User: The target is an acyl carrier protein from Arachnia, or possibly one domain of it, and the binder is a nanobody.

Target sequence: MDVEMVETALIDHLVETYLDGDKDGLTPETPLLELNILDSVEILSVVRFIHDRFGKAVPLTRVVPENFSTVRRIRDIILEGEEENR

Starting nanobody: QVQLVESGGGSVQPGESLRLSCQASGRVRGFFLMAWYRQAPGKQRELVARILSSGGAKYGDSAWGRFTISRDNTRNTVYLQMTSLNVEDTAVYYCNGYKGLSDDVEGDELYWGRGTQVTVSS

A model of the two together, with the target as the first chain:
Amino acid sequence: MDVEMVETALIDHLVETYLDGDKDGLTPETPLLELNILDSVEILSVVRFIHDRFGKAVPLTRVVPENFSTVRRIRDIILEGEEENR
Amino acid sequence: QVQLVESGGGSVQPGESLRLSCQASGRVRGFFLMAWYRQAPGKQRELVARILSSGGAKYGDSAWGRFTISRDNTRNTVYLQMTSLNVEDTAVYYCNGYKGLSDDVEGDELYWGRGTQVTVSS
């Protein structure tokens, strides 16, 4: 997956879902949890979005606040390809 | 150059109401997000409420059902209407503002006020 495409899709989703459509509030570095743009319950909704949009199942060990603190960190989880060796 | 100034704090009895205000001064186009936090003695600062420039609000657990955040974007002012106050609401209440990306005035992105004391005692 392309890094820029993943970040754009994340930003678009978060802006529509939590920021009333206003992109001015969000960069890849914006502290989502510190500013209370996301709370801990909403992290689960983001995990669901990742599955529905990108086909990725986020491992439970990775569902922690520090991995969802910014768009950049969430992107990193999506780009952690779990490849099955064949 | 940008300052956030809280007002409206004071001492009240349990069950009474207070309205806090916080106004930004200086050159700023506006805040994407404004918020109220509070800190009681010996405790960590906690979110009371935050509000987007659109008016979308989110409340911390301590405020749910009793407090209402609102804002006036033309005055760069945020309010906290507090009702049914109890002794656990005693704290310093801090105003917070996040400018967002389209503000072309140089300076910090995130601002804190100095706080206003709210004391609830019988």

Where is the site?

Advisor: It spans target loop residues L19, D20, D22 through T27, T30, P31, N36, I37 and D39, plus helical Y18, E34, L35 and E42. All structures and outcomes here are computed, not measured. Numbering is sequential along each chain, not an antibody scheme. Each trial edits the nanobody and is compared with the reference, the best design so far.

User: Trial 1 makes L52->H and S54->R in CDR2. L52 rests on target L19, and S54 hydrogen-bonds to target D20. What's the verdict?

Advisor: Unfavourable, with weaker predicted binding. H52 keeps target L19 and bonds to D20, while R54 shifts to target D22. Histidine may be a poor substitute for serine's bond, though either edit could be responsible.

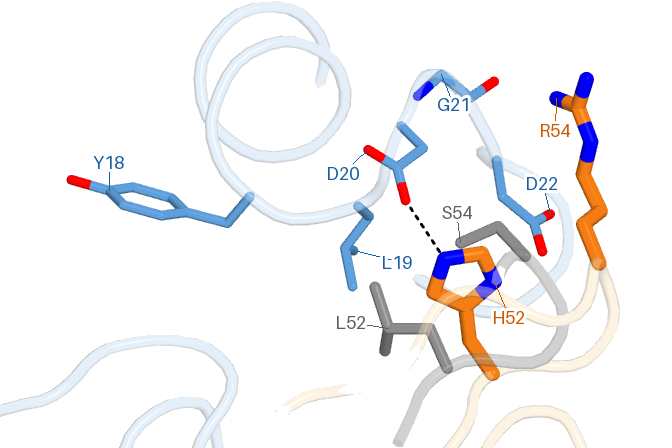
L52->H and S54->R near target L19, D20 and D22, with old side chains gray, new ones orange and target residues blue. These views use one predicted model apiece and draw its polar contacts as dashes; the description keeps to bonds found in a majority of the models.

User: Trial 2 makes L101->M in CDR3. L101 lies against target T27 and shares a backbone hydrogen bond with D24. Does this reduce affinity?

Advisor: No, predicted affinity seems steady, so the reference stands. M101 keeps both contacts and leans on target D24 too. A bond between backbones probably tolerates either side chain.

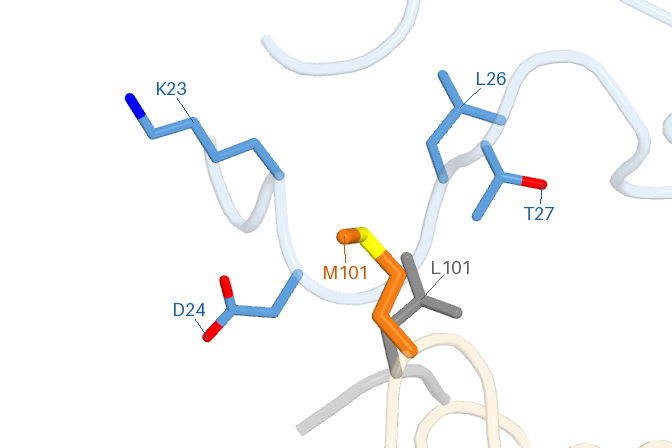
L101->M beside target D24 and T27.

User: Trial 3 pairs R50->H with L52->M in CDR2. R50 bonds to the backbone of target N36, and L52 touches target L19. Should this pair be avoided?

Advisor: Yes, predicted binding drops. H50 bonds to the backbone of target L35 instead, and M52 spreads onto target D20. Binder S54 loses its bond to D20, which may outweigh the added packing.

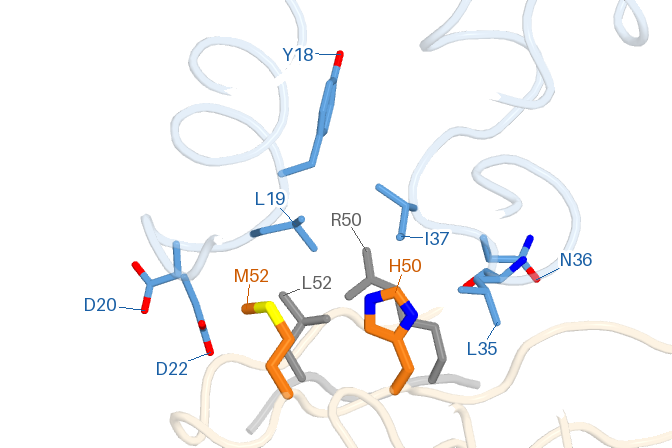
R50->H and L52->M near target L19, D20, L35 and N36.

User: Trial 4 makes K58->L in CDR2 and L110->Q in CDR3. K58 forms salt bridges with target D39 and E42 and bonds to the I37 backbone; L110 grazes target E34 and L35. Explain briefly how binding changes.

Advisor: The pair erodes predicted binding. Q110 settles on target L35, but L58 only brushes target N36, and binder R50 loses its backbone bond. Removing a positive charge beside two acids is the likely cost.

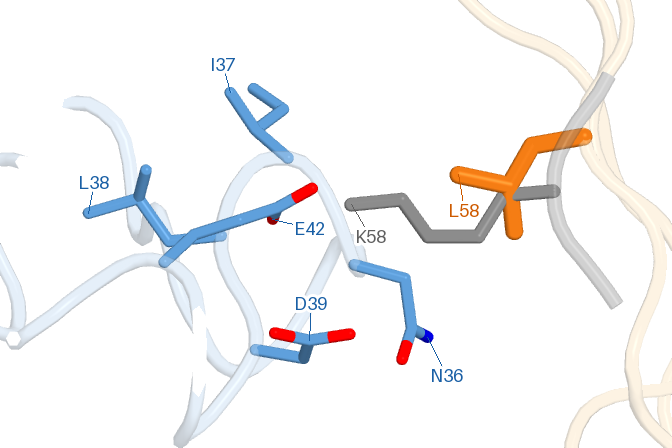
K58->L near target N36, D39 and E42.

User: Trial 5 combines K58->E, at that same lysine, with Y98->I in CDR3, where tyrosine lies on target T30 and L35. Would this compromise the binder's hold?

Advisor: Yes, likely severely: the prediction is far worse and gives no trustworthy pose. Glutamate could repel target D39 and E42, and isoleucine lacks the ring's broad surface, but both explanations are inferences.

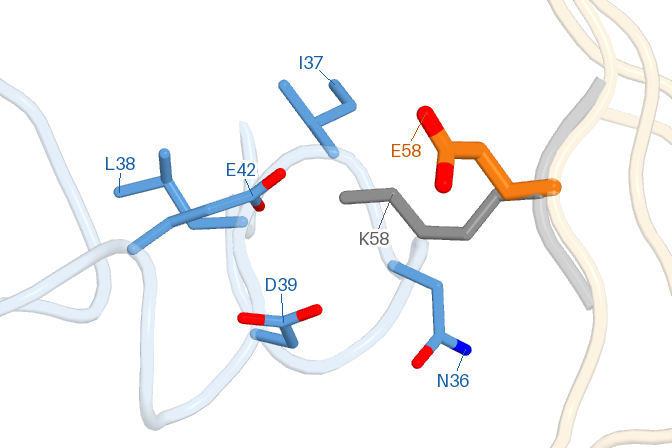
K58->E, laid onto the reference pose, near target D39 and E42.

User: Trial 6 makes G56->Y and K58->T in CDR2. G56 skims target D20, and K58 pairs with target D39 and E42. What's the verdict?

Advisor: Unfavourable, with weaker predicted binding. Y56 covers target L19 and D20, but T58 finds no lasting partner. Binder F32 leaves target L19, and binder S54 loses its bond to D20. Extra packing apparently cannot repay these losses.

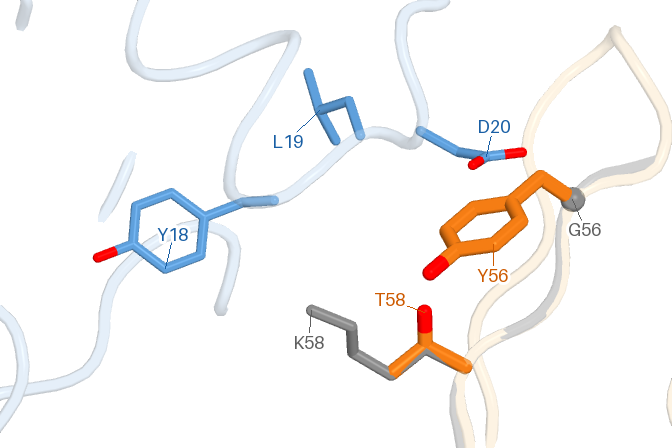
K58->T and G56->Y near target Y18, L19 and D20, with the old binder laid onto the new pose.

User: Trial 7 makes L33->Q in CDR1 and L110->F. L33 lightly touches target L35 and I37, and L110 grazes target E34 and L35. Does affinity fall?

Advisor: Yes, predicted affinity falls sharply, and the binder cannot be placed reliably. Glutamine may suit that hydrophobic patch poorly, or phenylalanine may crowd it.

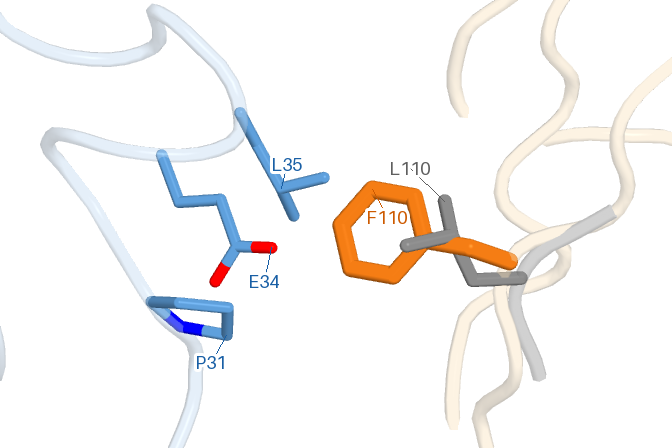
L110->F, laid onto the reference pose, near target P31, E34 and L35.

User: Trial 8 makes L33->R and Y98->E. Both old residues meet target L35, with L33 also near target I37 and Y98 on T30. Should this be avoided?

Advisor: Yes, predicted binding drops steeply, with no dependable pose. Putting two charges against a largely hydrophobic surface is plausibly costly, though their effects can't be separated.

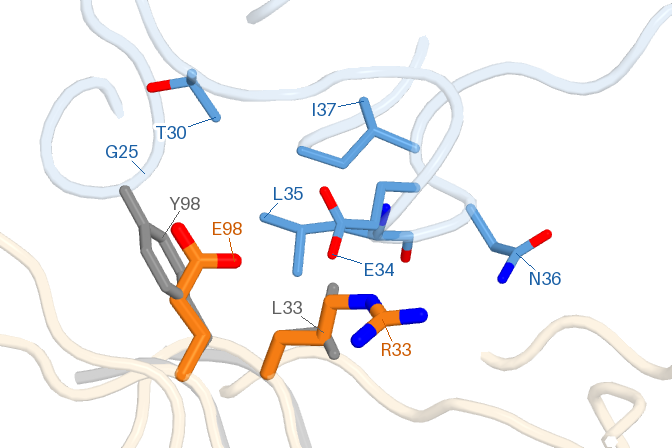
Y98->E and L33->R, laid onto the reference pose, near target T30, L35 and I37.

User: Trial 9 makes S54->N alone. Serine nestles against target D20 and hydrogen-bonds to it. What does this do to binding?

Advisor: It erodes predicted binding. N54 bonds to the backbone of target L19 and gives up D20. Arginine here also loses D20, suggesting that the short hydroxyl side chain fits this acid especially well.

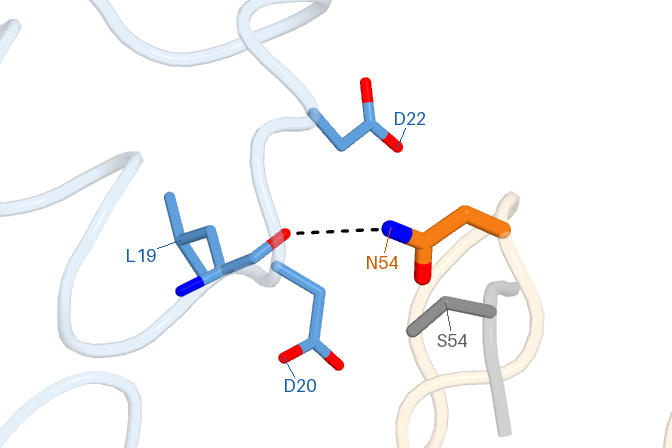
S54->N beside target L19 and D20.

User: Trial 10 makes L33->F, where leucine grazes target L35 and I37, and R50->K, where arginine bonds to the target's N36 backbone. Would the hold suffer?

Advisor: Yes, the predicted hold is far weaker, and the pose is uncertain. Both edits keep their chemical class, so shape may matter: phenylalanine is bulkier, and lysine lacks arginine's spread of hydrogen-bond donors.

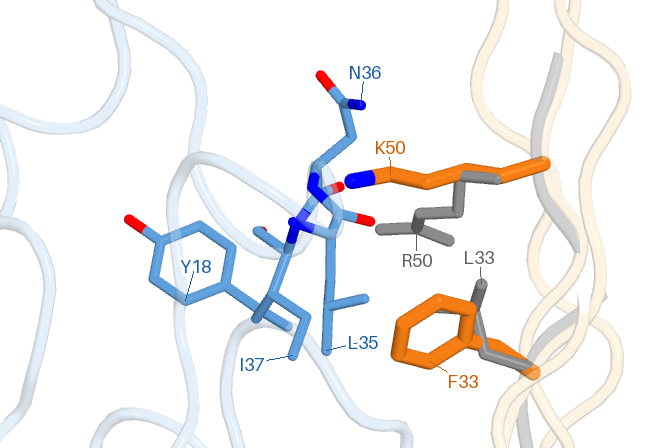
R50->K and L33->F, laid onto the reference pose, near target L35, N36 and I37.

User: Trial 11 makes S53->R in CDR2 and L110->V. S53 makes slight contact with target D22, as L110 does with target E34 and L35. What's the verdict?

Advisor: Favourable: predicted binding improves, and both edits enter the reference. R53 forms salt bridges with target D22 and D24, V110 sits against target L35, and binder Y98 gains a bond to the target's G25 backbone. A long cation plausibly suits this acidic loop, but neither edit is tested alone.

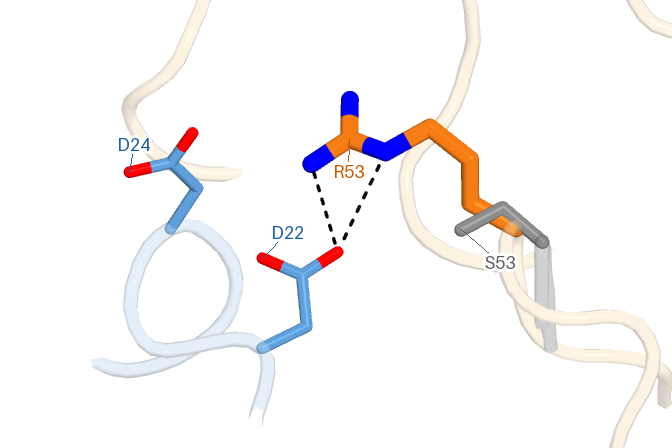
S53->R beside target D22 and D24.

User: Trial 12 makes F31->M in CDR1 and D108->P in CDR3. Neither old residue steadily touches the target. Does affinity decrease?

Advisor: No, predicted affinity seems to increase, and both are carried forward. M31 stays clear of the target, and P108 only brushes target T27. Binder F32 adds packing on target D24, and binder R50 on target N36. Proline might stiffen the loop, but the contacts don't clearly explain the gain.

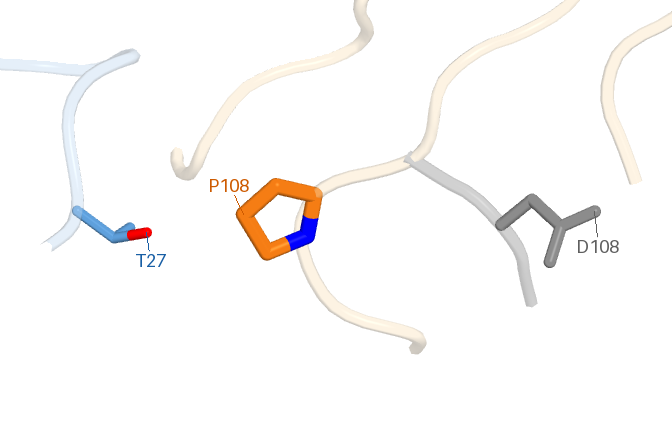
D108->P near target T27, with the old binder laid onto the new pose.

User: Trial 13 makes F32->V in CDR1. The ring covers target L19, D22, D24 and G25. Should this edit be avoided?

Advisor: No, it boosts predicted binding and joins the reference. V32 keeps all those partners except G25. Binder R29 gains a salt bridge to target D24, while binder Y98 reaches target L26 and binder V110 reaches target P31. Some packing is lost elsewhere, but the smaller side chain may let its neighbours settle closer.

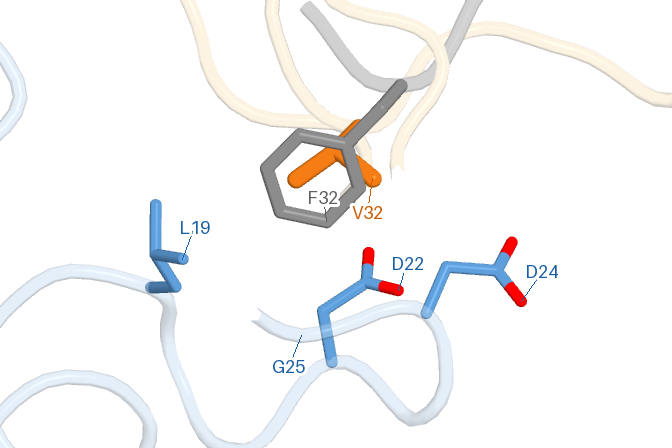
F32->V among target L19, D22, D24 and G25.

User: Trial 14 makes G100->K and S102->P in CDR3. Both old residues skim target D24, and G100 also skims G25. How does binding change?

Advisor: The pair erodes predicted binding. K100 lies across target D24, L26 and T27, and P102 has no stable contact. Binder V32 slips off target L19 and D22, and binder R29 loses its salt bridge, so the lysine may be displacing CDR1.

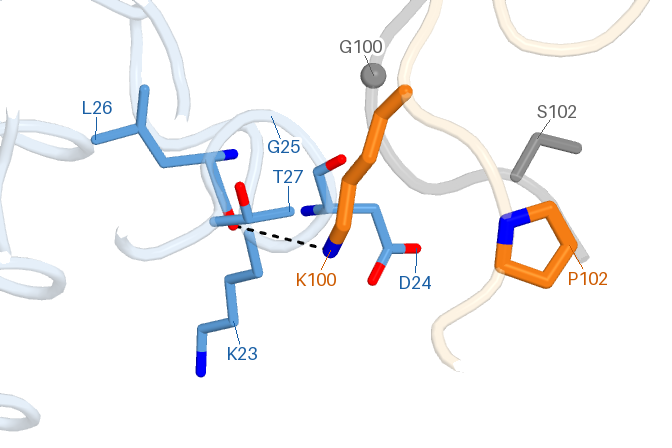
G100->K and S102->P near target D24, L26 and T27.

User: Trial 15 pairs G100->K, again beside target D24 and G25, with V105->P, a CDR3 position without steady target contact. Would this compromise the hold?

Advisor: Yes, the predicted hold weakens. P105 stays away, and K100 packs as before, adding a bond to the target's L26 backbone. The same CDR1 contacts vanish, which points toward the shared lysine, although each trial also adds a proline.

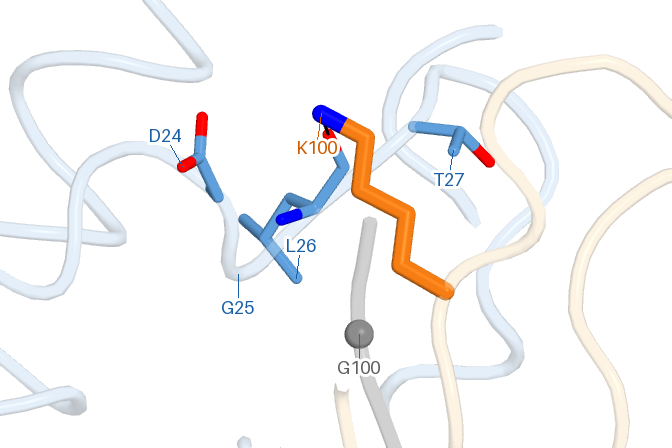
G100->K beside target D24, G25, L26 and T27.

User: Trial 16 makes V32->H and K58->H. V32 touches target L19, D22 and D24, and K58 bridges target D39 and E42. What's the verdict?

Advisor: Strongly unfavourable, with much weaker predicted binding. H32 touches only target D24 and G25, and H58 has no steady partner. Histidine is shorter than lysine and mostly uncharged, so it probably cannot sustain those bridges, while a ring at 32 may add crowding.

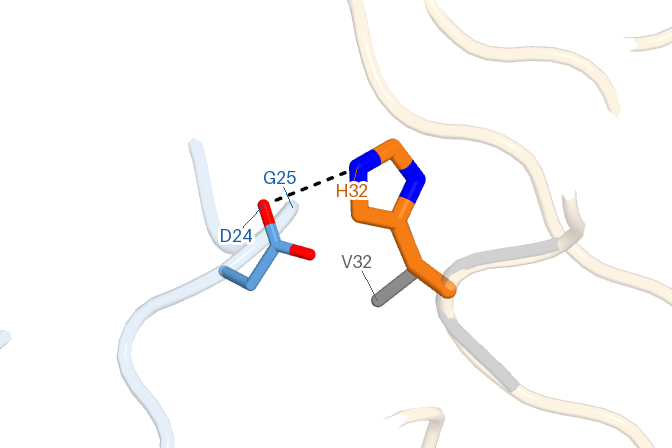
V32->H near target D24 and G25, with the old binder laid onto the new pose.

User: Trial 17 makes R29->S in CDR1 and E106->D in CDR3. R29 forms a salt bridge with target D24, while E106 has no regular partner. Does this reduce affinity?

Advisor: No, predicted affinity seems steady, and the reference stays. Neither new residue holds the target. The lost bridge appears dispensable, perhaps because binder R53 already pairs with target D24.

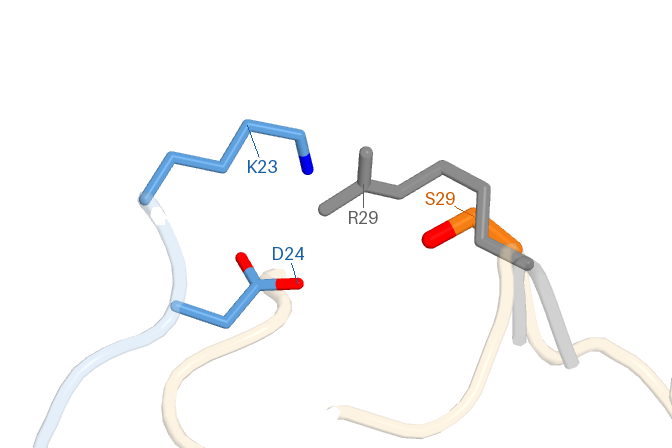
R29->S near target K23 and D24.

User: Trial 18 makes D104->N and E106->D, both at CDR3 positions without lasting target contact. Should they be avoided?

Advisor: Not necessarily; the pair is predicted to be neutral and isn't carried forward. Both residues remain off the interface, which probably explains why such mild edits matter little.

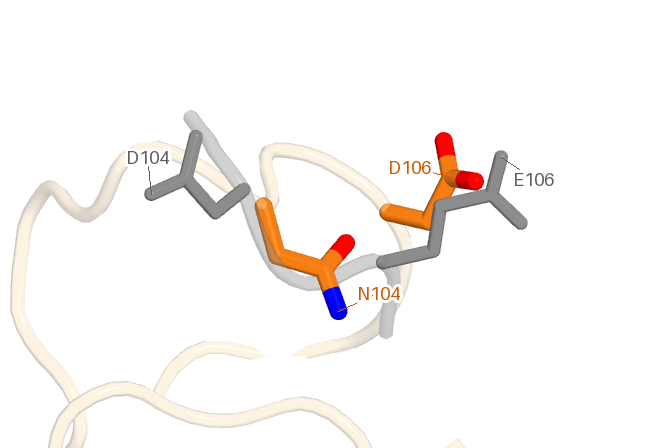
D104->N and E106->D, with no target residue close enough to draw.

User: Trial 19 makes Y98->R and G100->F. Y98 now lies against target L26, T30, L35 and I37, bonding to T30 and the G25 backbone. G100 skims target D24 and G25. How does binding change?

Advisor: Predicted binding erodes badly, and no reliable pose emerges. Arginine probably can't reproduce tyrosine's fit among hydrophobic residues, and phenylalanine may not fit where glycine sits.

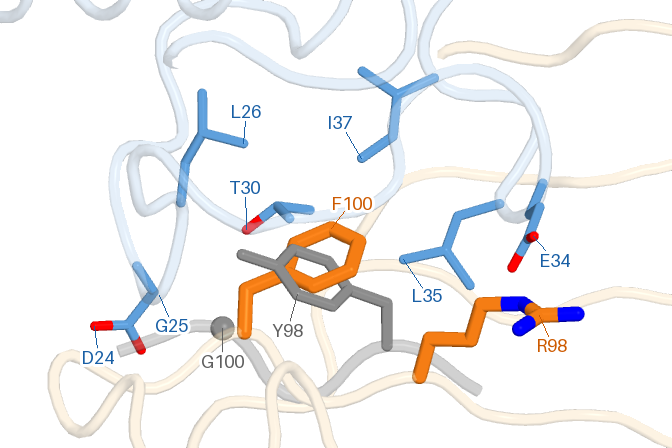
Y98->R and G100->F, laid onto the reference pose, near target G25, L26, T30, L35 and I37.

User: Which design is best overall?

Advisor: The one from trial 13, carrying F31->M, F32->V, S53->R, D108->P and L110->V. It is predicted to bind far better than the start, with a confidently modelled interface.

Its sequence: QVQLVESGGGSVQPGESLRLSCQASGRVRGMVLMAWYRQAPGKQRELVARILRSGGAKYGDSAWGRFTISRDNTRNTVYLQMTSLNVEDTAVYYCNGYKGLSDDVEGPEVYWGRGTQVTVSS

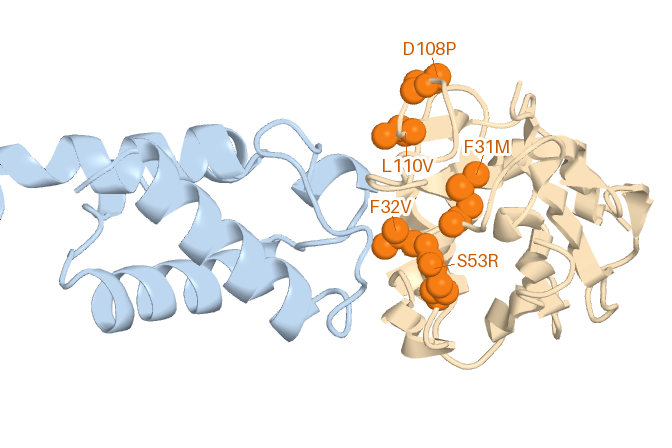
The whole final complex, with the target pale blue, the binder pale orange and side chains that differ from the start as orange spheres.

User: So what does this target want from a binder?

Advisor: The predictions favour long positive side chains facing its acids: binder R53 at target D22 and D24, and binder K58 at target D39 and E42. They also favour a small hydroxyl, binder S54, at target D20.

For packing, they favour compact valine at binder 32 and leucine at 52 against target L19, with valine at 110 on target P31 and L35. Binder Y98 supplies both a ring and hydrogen bonding around target L26, T30, L35 and I37. Binder R50 and framework Y37 and L47 hold target N36, though those framework positions go untested. Binder 101 bonds through its backbone and tolerates leucine or methionine, while 29, 104 and 106 accept the edits tried.

The predictions argue against lengthening binder S54, replacing L33, R50, K58 or Y98, and putting bulk at 32 or G100, with the caution that most of this evidence comes from paired edits.